Nanobody variants against a Bacillaceae DUF3168 domain-containing protein

Target, the DUF3168 domain-containing protein: MSITDLVNFLKLKGFEDVEIYPLSFPASSPNRSMLVETGDGTQAKGVLSDFVLTITVRDIHPSKAEELAADVLERLHGITGEYIGETYVVLIKAQSPLPAFLGKDEENRYFYSVNLRVLV

Starting nanobody (both chains are numbered sequentially): DVQLVESGGGLVQPGGSLRLSCAASGFTISSYAMGWFRQAPGKEREFIGAIQGFSGVKFYAVSEKGRFTISRDNSKNTLYLQMNSLRPEDTAVYYCAAKKWNGNIGGNADYWGQGTLVTVSS

Folding the sequences together gives this model.
């Protein structure tokens, strides 16, 4: 499973109209964008392992950033038995019931995050 | 043995500048959300801003008015807070903090430094 597979998975879940970037926001990225990161969440090897998927939402409108982050949470939490790329996903479970407000940048764009445990 | 050690605090005149440092050991700061907080006497701890782990994205409290800048030097495993145009209300103990899961830091970090005192007074 690659970070590109995760980006494509998000597009398939209804986020095709939002710019989604792996690892970092490019300098030229639109104000409304999503960032996809993975955390090293497990040492389990073999058939079954897990990791943390972090989705960070940015928008100049704080209510729209919150709404998009909540939509990510709603669409991903509770997924079972789906493929991301060629990897079978057993479960996606949100770490928290609500998106987390992170703050704003120097350009007054507002950030929310969703952290999910992905069991594969 | 995760440790965060702040330094660079002291007495400064209004309008002055200070740069705080937070030396981290026991982990790689680029793998954590790193943040700055402060606590004035008799007040609750206040979030200032943070920098995300791998992405390096910076974000600041909504109340922040652009006087403070967060940066890091990964080769020195050190986080910085540049404070400009200091005012008496900036007097507080300043804390460095770290959180493993991308910096939902709003007062709930996993590790904290011991703090460094900044006093803004004539």
């Amino acid at each position: 499973m690659s970070i590109t597979d995760l980006v494509n998975f998000l597009k398939l879940k209804g986020f095709e109209d939002v710019e989604i970037y792996p690892l970092s926001f490019p300098a030229s990225s639109p104000n409304r964008s999503m960032l996809v990161e993975t955390g090293d969440g497990t040492q389990a090897k073999g058939v079954l392992s897990d990791f943390v998927l972090t989705i960070t939402v940015r928008d100049i409108h704080p209510s729209k950033a919150e709404e998009l982050a909540a939509d990510v949470l709603e669409r991903l939490h509770g997924i079972t038995g789906e493929y991301i790329g060629e990897t079978y996903v057993v479960l996606i479970k949100a770490q928290s019931p609500l998106p987390a407000f992170l703050g704003k940048d120097e350009e007054n764009r507002y950030f929310y995050s969703v952290n999910l445990r992905v069991l594969v | 043995d995760v440790q965060l050690v702040e330094s660079g605090g002291g007495l400064v005149q209004p309008g002055g500048s200070l740069r705080l440092s937070c030396a981290a050991s026991g982990f790689t700061i680029s793998s954590y959300a790193m943040g700055w907080f402060r606590q004035a006497p008799g007040k609750e701890r206040e979030f200032i801003g943070a920098i995300q782990g791998f992405s390096g994205v910076k974000f600041y409290a909504v109340s922040e008015k652009g006087r403070f800048t967060i940066s890091r030097d990964n080769s020195k495993n050190t986080l910085y807070l540049q404070m400009n145009s200091l005012r008496p209300e900036d007097t507080a103990v300043y804390y460095c903090a770290a959180k493993k899961w991308n910096g939902n830091i709003g007062g709930n970090a996993d590790y904290w430094g011991q703090g460094t005192l900044v006093t803004v007074s004539s």

All structures and binding effects here are model predictions, so experiments might show something different.

1. Does F59V improve binding over the starting design? Prediction: Yes, greatly. In the binder's CDR2, F59 rests against target L102 and G103. Valine keeps both contacts and adds target F111, which suggests that a compact, branched hydrophobe fits these strands better than a ring. The swap is carried forward.

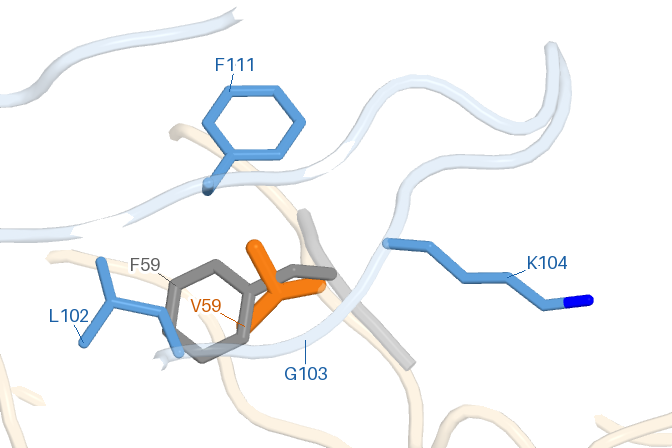
F59V beside target L102, G103, K104 and F111, with the old side chain gray, the new one orange and target residues blue. Only one of the repeated predictions is pictured each time, with dashes for its possible hydrogen bonds; the text counts only contacts that most of the models share.

2. Is binding preserved, improved or reduced following K100H? Prediction: Sharply reduced. K100 in CDR3 only grazes target D40, and the histidine variant has no reliable pose. So faint a contact does not explain so large a loss.

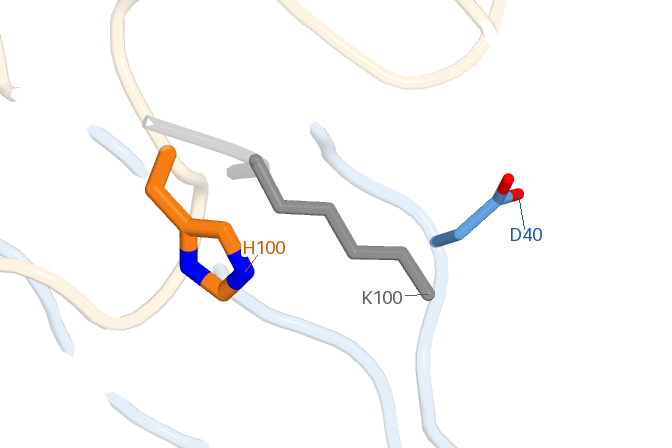
K100H beside target D40.

3. Is S55Y beneficial, detrimental or neutral? Prediction: Highly detrimental. S55 in CDR2 lightly touches target L23, S24, L35 and E37. With tyrosine the binder cannot be placed confidently, perhaps because there is too little room for a ring.

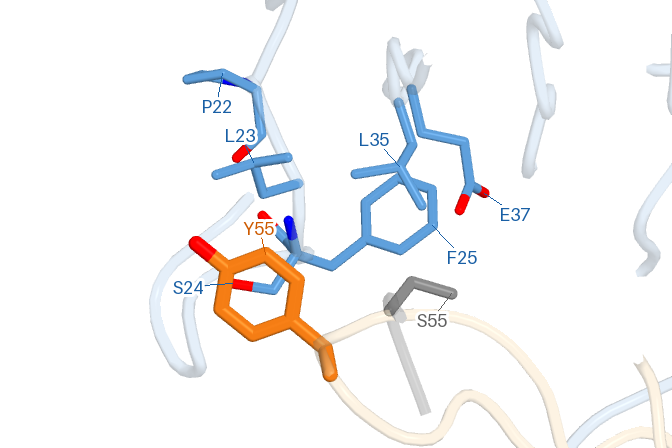
S55Y laid onto the earlier design's pose, with target P22, L23, S24, F25, L35 and E37.

4. What is the binding consequence of V59F/K100P? Prediction: Reduced binding. Restoring phenylalanine in CDR2 keeps target L102 and G103 but gives up F111. In CDR3, proline loses the lysine's faint contact with target D40 and finds no steady partner. Round 1 suggests that V59F contributes to the decline, while the proline's share is unknown.

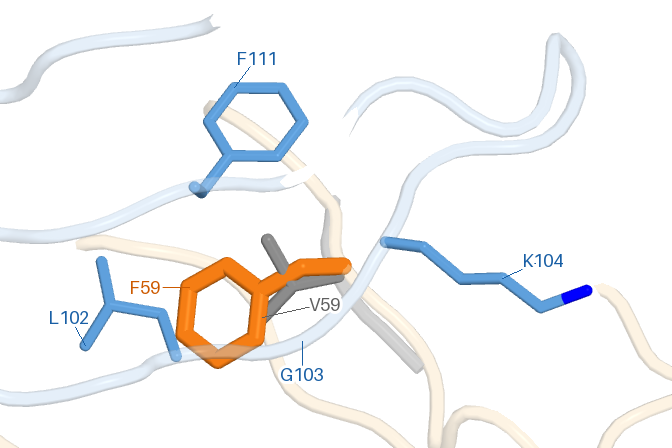
V59F beside target L102, G103, K104 and F111.

5. Does F54V sacrifice binding strength? Prediction: Yes, a great deal. F54 in CDR2 just brushes target E37 and T38, yet valine leaves no dependable pose. The ring may support the loop's shape, but the contacts do not establish this.

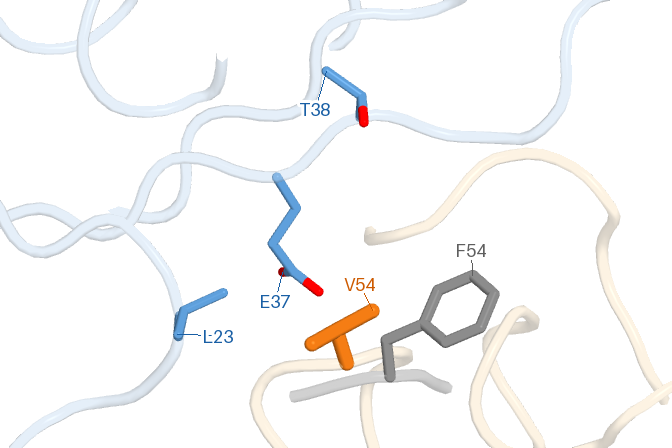
F54V beside target L23, E37 and T38.

6. Compared with the best design so far, does S55E improve binding? Prediction: No, it declines steeply. The serine's light contacts around target L35 and E37 give way to an uncertain pose. Glutamate is longer and negatively charged, so it may both crowd the site and repel target E37.

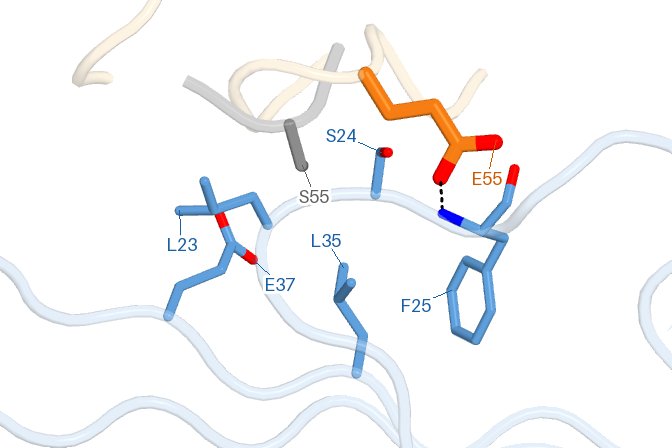
S55E beside target L23, S24, F25, L35 and E37.

7. Does N102L preserve, improve or reduce binding? Prediction: Binding is about preserved. N102 in CDR3 hardly reaches target N115. Leucine lies against target E37 and T54 and makes a backbone hydrogen bond to N115, but binder N104 loses its packing against target A100. The gains and the loss may cancel, and the swap is not kept.

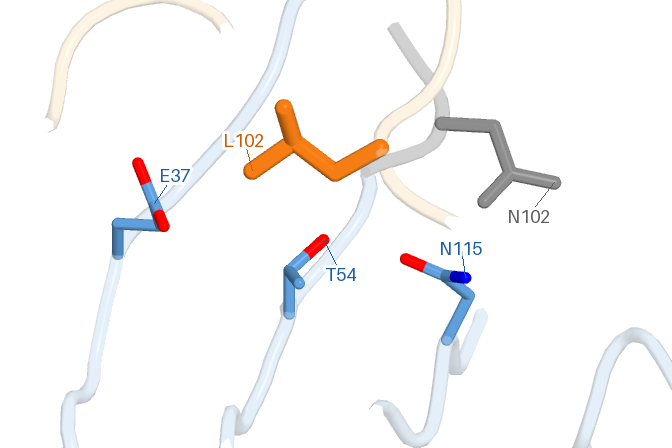
N102L beside target E37, T54 and N115.

8. Which label fits S55P: beneficial, detrimental or neutral? Prediction: Strongly detrimental. Serine sits loosely by target L23, S24, L35 and E37, whereas the proline variant has no trustworthy placement. Proline removes the hydroxyl and the backbone NH and restricts the chain, any of which could unsettle CDR2.

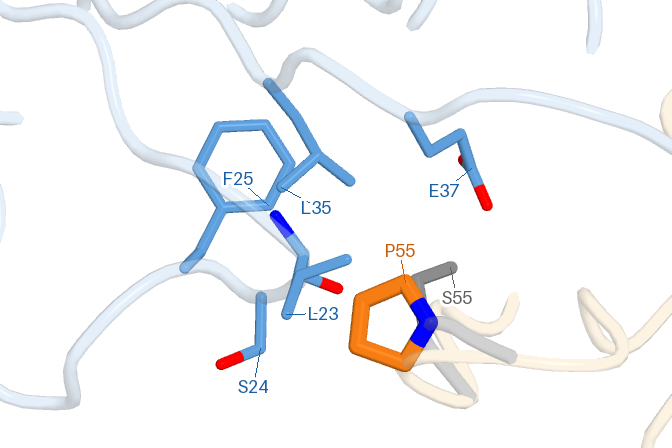
S55P laid onto the earlier design's pose, with target L23, S24, F25, L35 and E37.

9. What does W101N do to binding? Prediction: It enhances binding. W101 in CDR3 leans on target V52 and Q95. Asparagine gives up Q95, keeps V52 and adds a hydrogen bond to the backbone of target D40. A small amide that can pair with this loop seems more useful than a broad ring. W101N joins F59V in the best design so far.

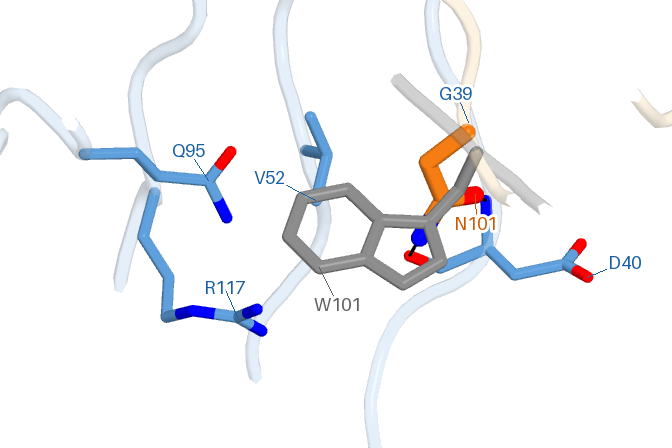
W101N beside target G39, D40, V52, Q95 and R117.

10. Does V59Q cost binding strength? Prediction: Yes, heavily. Valine nestles against target L102, G103 and F111, while glutamine yields no convincing pose. A longer, polar side chain probably suits this nonpolar patch poorly.

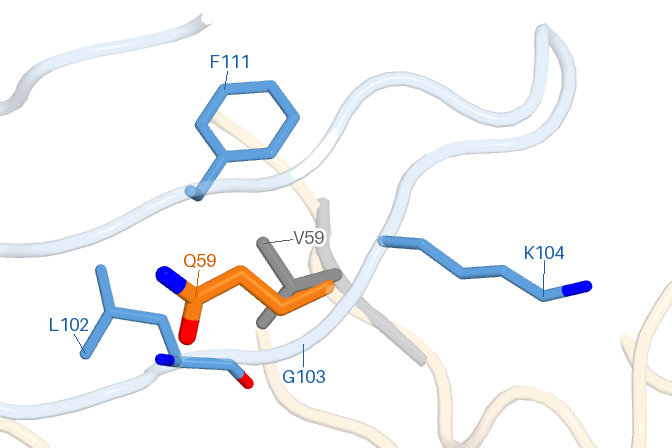
V59Q laid onto the earlier design's pose, with target L102, G103, K104 and F111.

11. Does the S55F version bind better than the best design so far? Prediction: No, far worse. Binder S55 now forms a hydrogen bond with target E37. A phenylalanine side chain cannot supply that bond and probably crowds the site, and the modelled pose becomes unreliable.

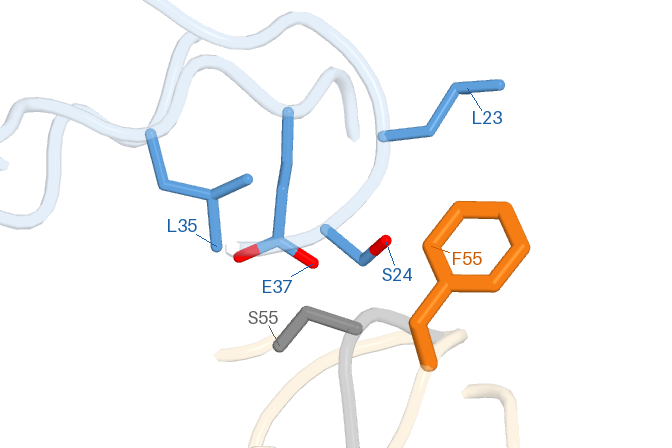
S55F beside target L23, S24, L35 and E37.

12. Is binding preserved, improved or reduced after V59M? Prediction: Greatly reduced. Methionine meets target L102, G103 and F111 just as valine does, so the contact partners do not explain the loss. Shape may matter, since methionine is long and flexible where valine is short and branched.

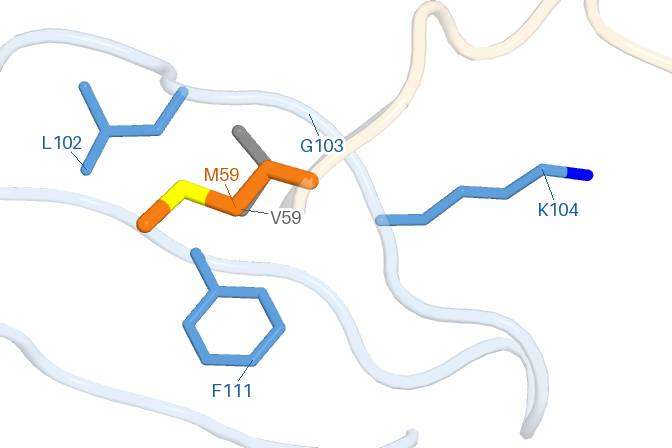
V59M beside target L102, G103, K104 and F111.

13. Is N102H/N104T beneficial, detrimental or neutral? Prediction: Very detrimental. In CDR3, N102 sits against target T54 and N104 against target A100. Afterwards, H102 merely skims target E37, and T104 keeps only a faint touch on A100. Both positions loosen, so neither swap can take the blame alone.

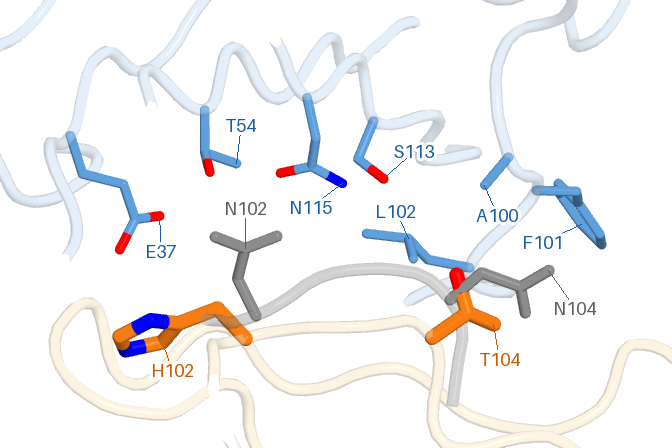
N102H/N104T beside target E37, T54, A100, F101, L102, S113 and N115.

14. How does K100H/G106H affect binding? Prediction: Binding is enhanced. In CDR3, K100 by now rests against target D40, and histidine keeps that contact while adding a hydrogen bond. G106 has no steady partner, but H106 hydrogen-bonds to the backbone of target F101 and L102 and packs against L102. Binder N101 also gains contact with target G39. K100H alone fares badly in round 2, so its effect may depend on H106, N101 or both. The two swaps are carried forward together.

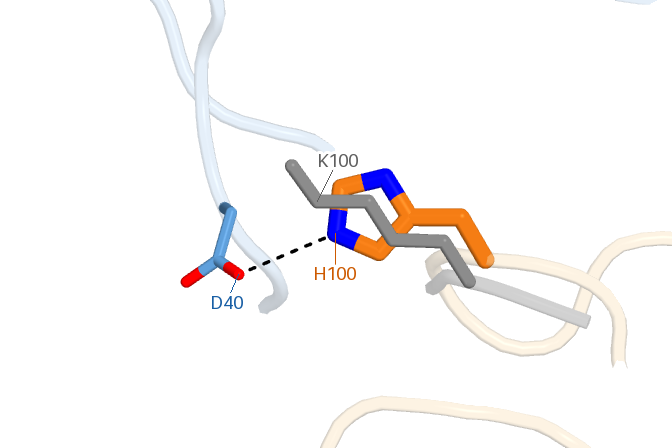
K100H beside target D40.

15. Does S55T/V57T sacrifice binding strength? Prediction: Yes, severely. In CDR2, S55 now has both backbone and side-chain hydrogen bonds to target E37, which T55 trades for packing against target L23 and L35. V57 contacts target F25 and F111, while the more polar T57 retains only F111. Either loss could account for the decline.

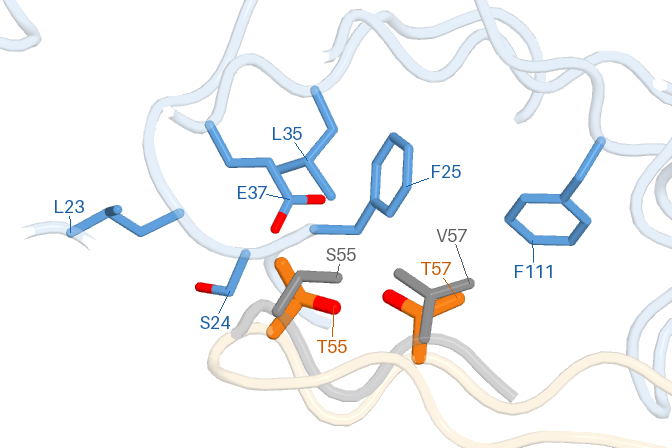
S55T/V57T beside target L23, S24, F25, L35, E37 and F111.

16. Against the best design so far, does V59T/G103D improve binding? Prediction: No, it declines. T59 keeps the valine's packing and adds a hydrogen bond to the backbone of target L102. In CDR3, D103 turns the glycine's slight contact with target N115 into a hydrogen bond. However, binder H100 loses its bond and packing with target D40, and binder N101 leaves target G39. These losses may outweigh the new bonds, though neither swap is tested alone.

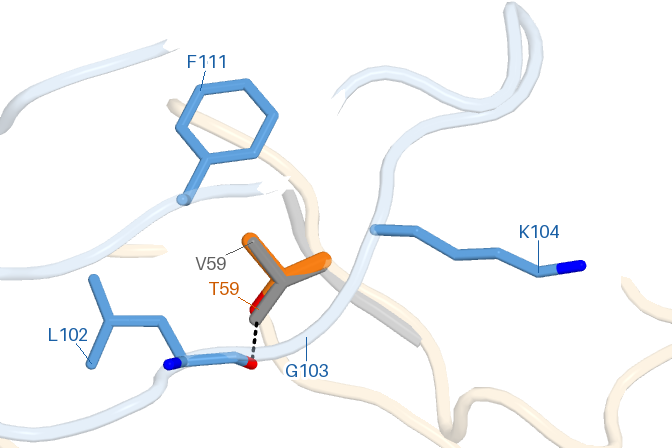
V59T beside target L102, G103, K104 and F111.

17. Does N102H/H106G leave binding preserved, improved or reduced? Prediction: Reduced. Binder N102 has a hydrogen bond to target E37 and a backbone one to N115, whereas H102 lies against target V52 instead. G106 gives up the histidine's hold on target F101 and L102. Elsewhere, binder S55 loses a hydrogen bond to target E37, and binder N101 its packing against target G39 and D40. Both swaps remove contacts, and their shares cannot be separated.

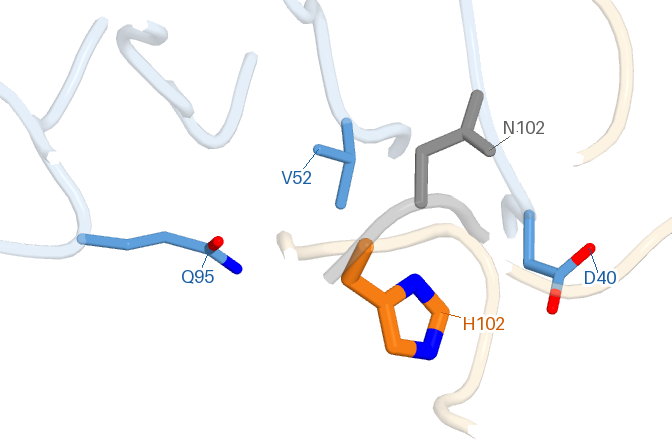
N102H with the old binder laid onto the new pose, beside target D40, V52 and Q95.

The best design overall comes from round 14, carries F59V/K100H/W101N/G106H, and is predicted to bind far better than the start, with a confidently modelled interface: DVQLVESGGGLVQPGGSLRLSCAASGFTISSYAMGWFRQAPGKEREFIGAIQGFSGVKVYAVSEKGRFTISRDNSKNTLYLQMNSLRPEDTAVYYCAAKHNNGNIHGNADYWGQGTLVTVSS

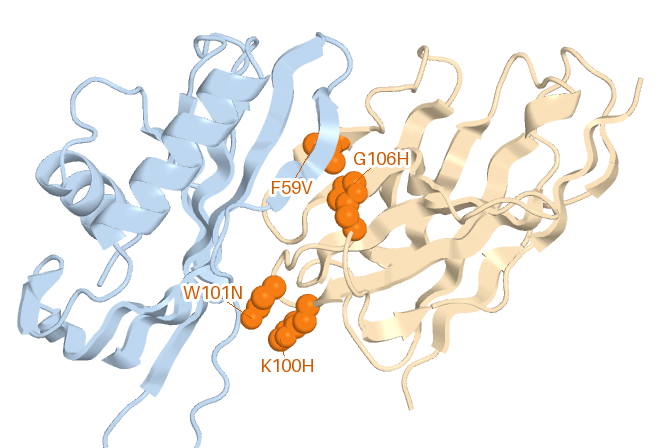
The final complex, with the target pale blue, the binder pale orange and the side chains that differ from the start as orange spheres.

In CDR2, the predictions favor compact side chains at the main contacts: valine at 59 against target L102, G103 and F111, valine at 57 against target F25 and F111, and serine at 55 bonded to target E37. Binder Q52 also rests against target L102, and framework residues Y60 and V62 make backbone hydrogen bonds to target K104, though no round varies these positions.

In CDR3, they favor polar side chains that can pack or form hydrogen bonds: H100 and N101 at target D40, N102 at target E37 and N115, N104 at target A100, and H106 along the backbone of target F101 and L102. H100 is supported only in the company of N101 and H106.

The predictions argue against rings, glutamate or proline at binder position 55, against long or aromatic side chains at 59, and against shrinking F54 to valine. Paired swaps that include N102H, or threonine at 55, 57 or 59, also fare worse. A new hydrogen bond appears to be worth little if it costs established contacts elsewhere.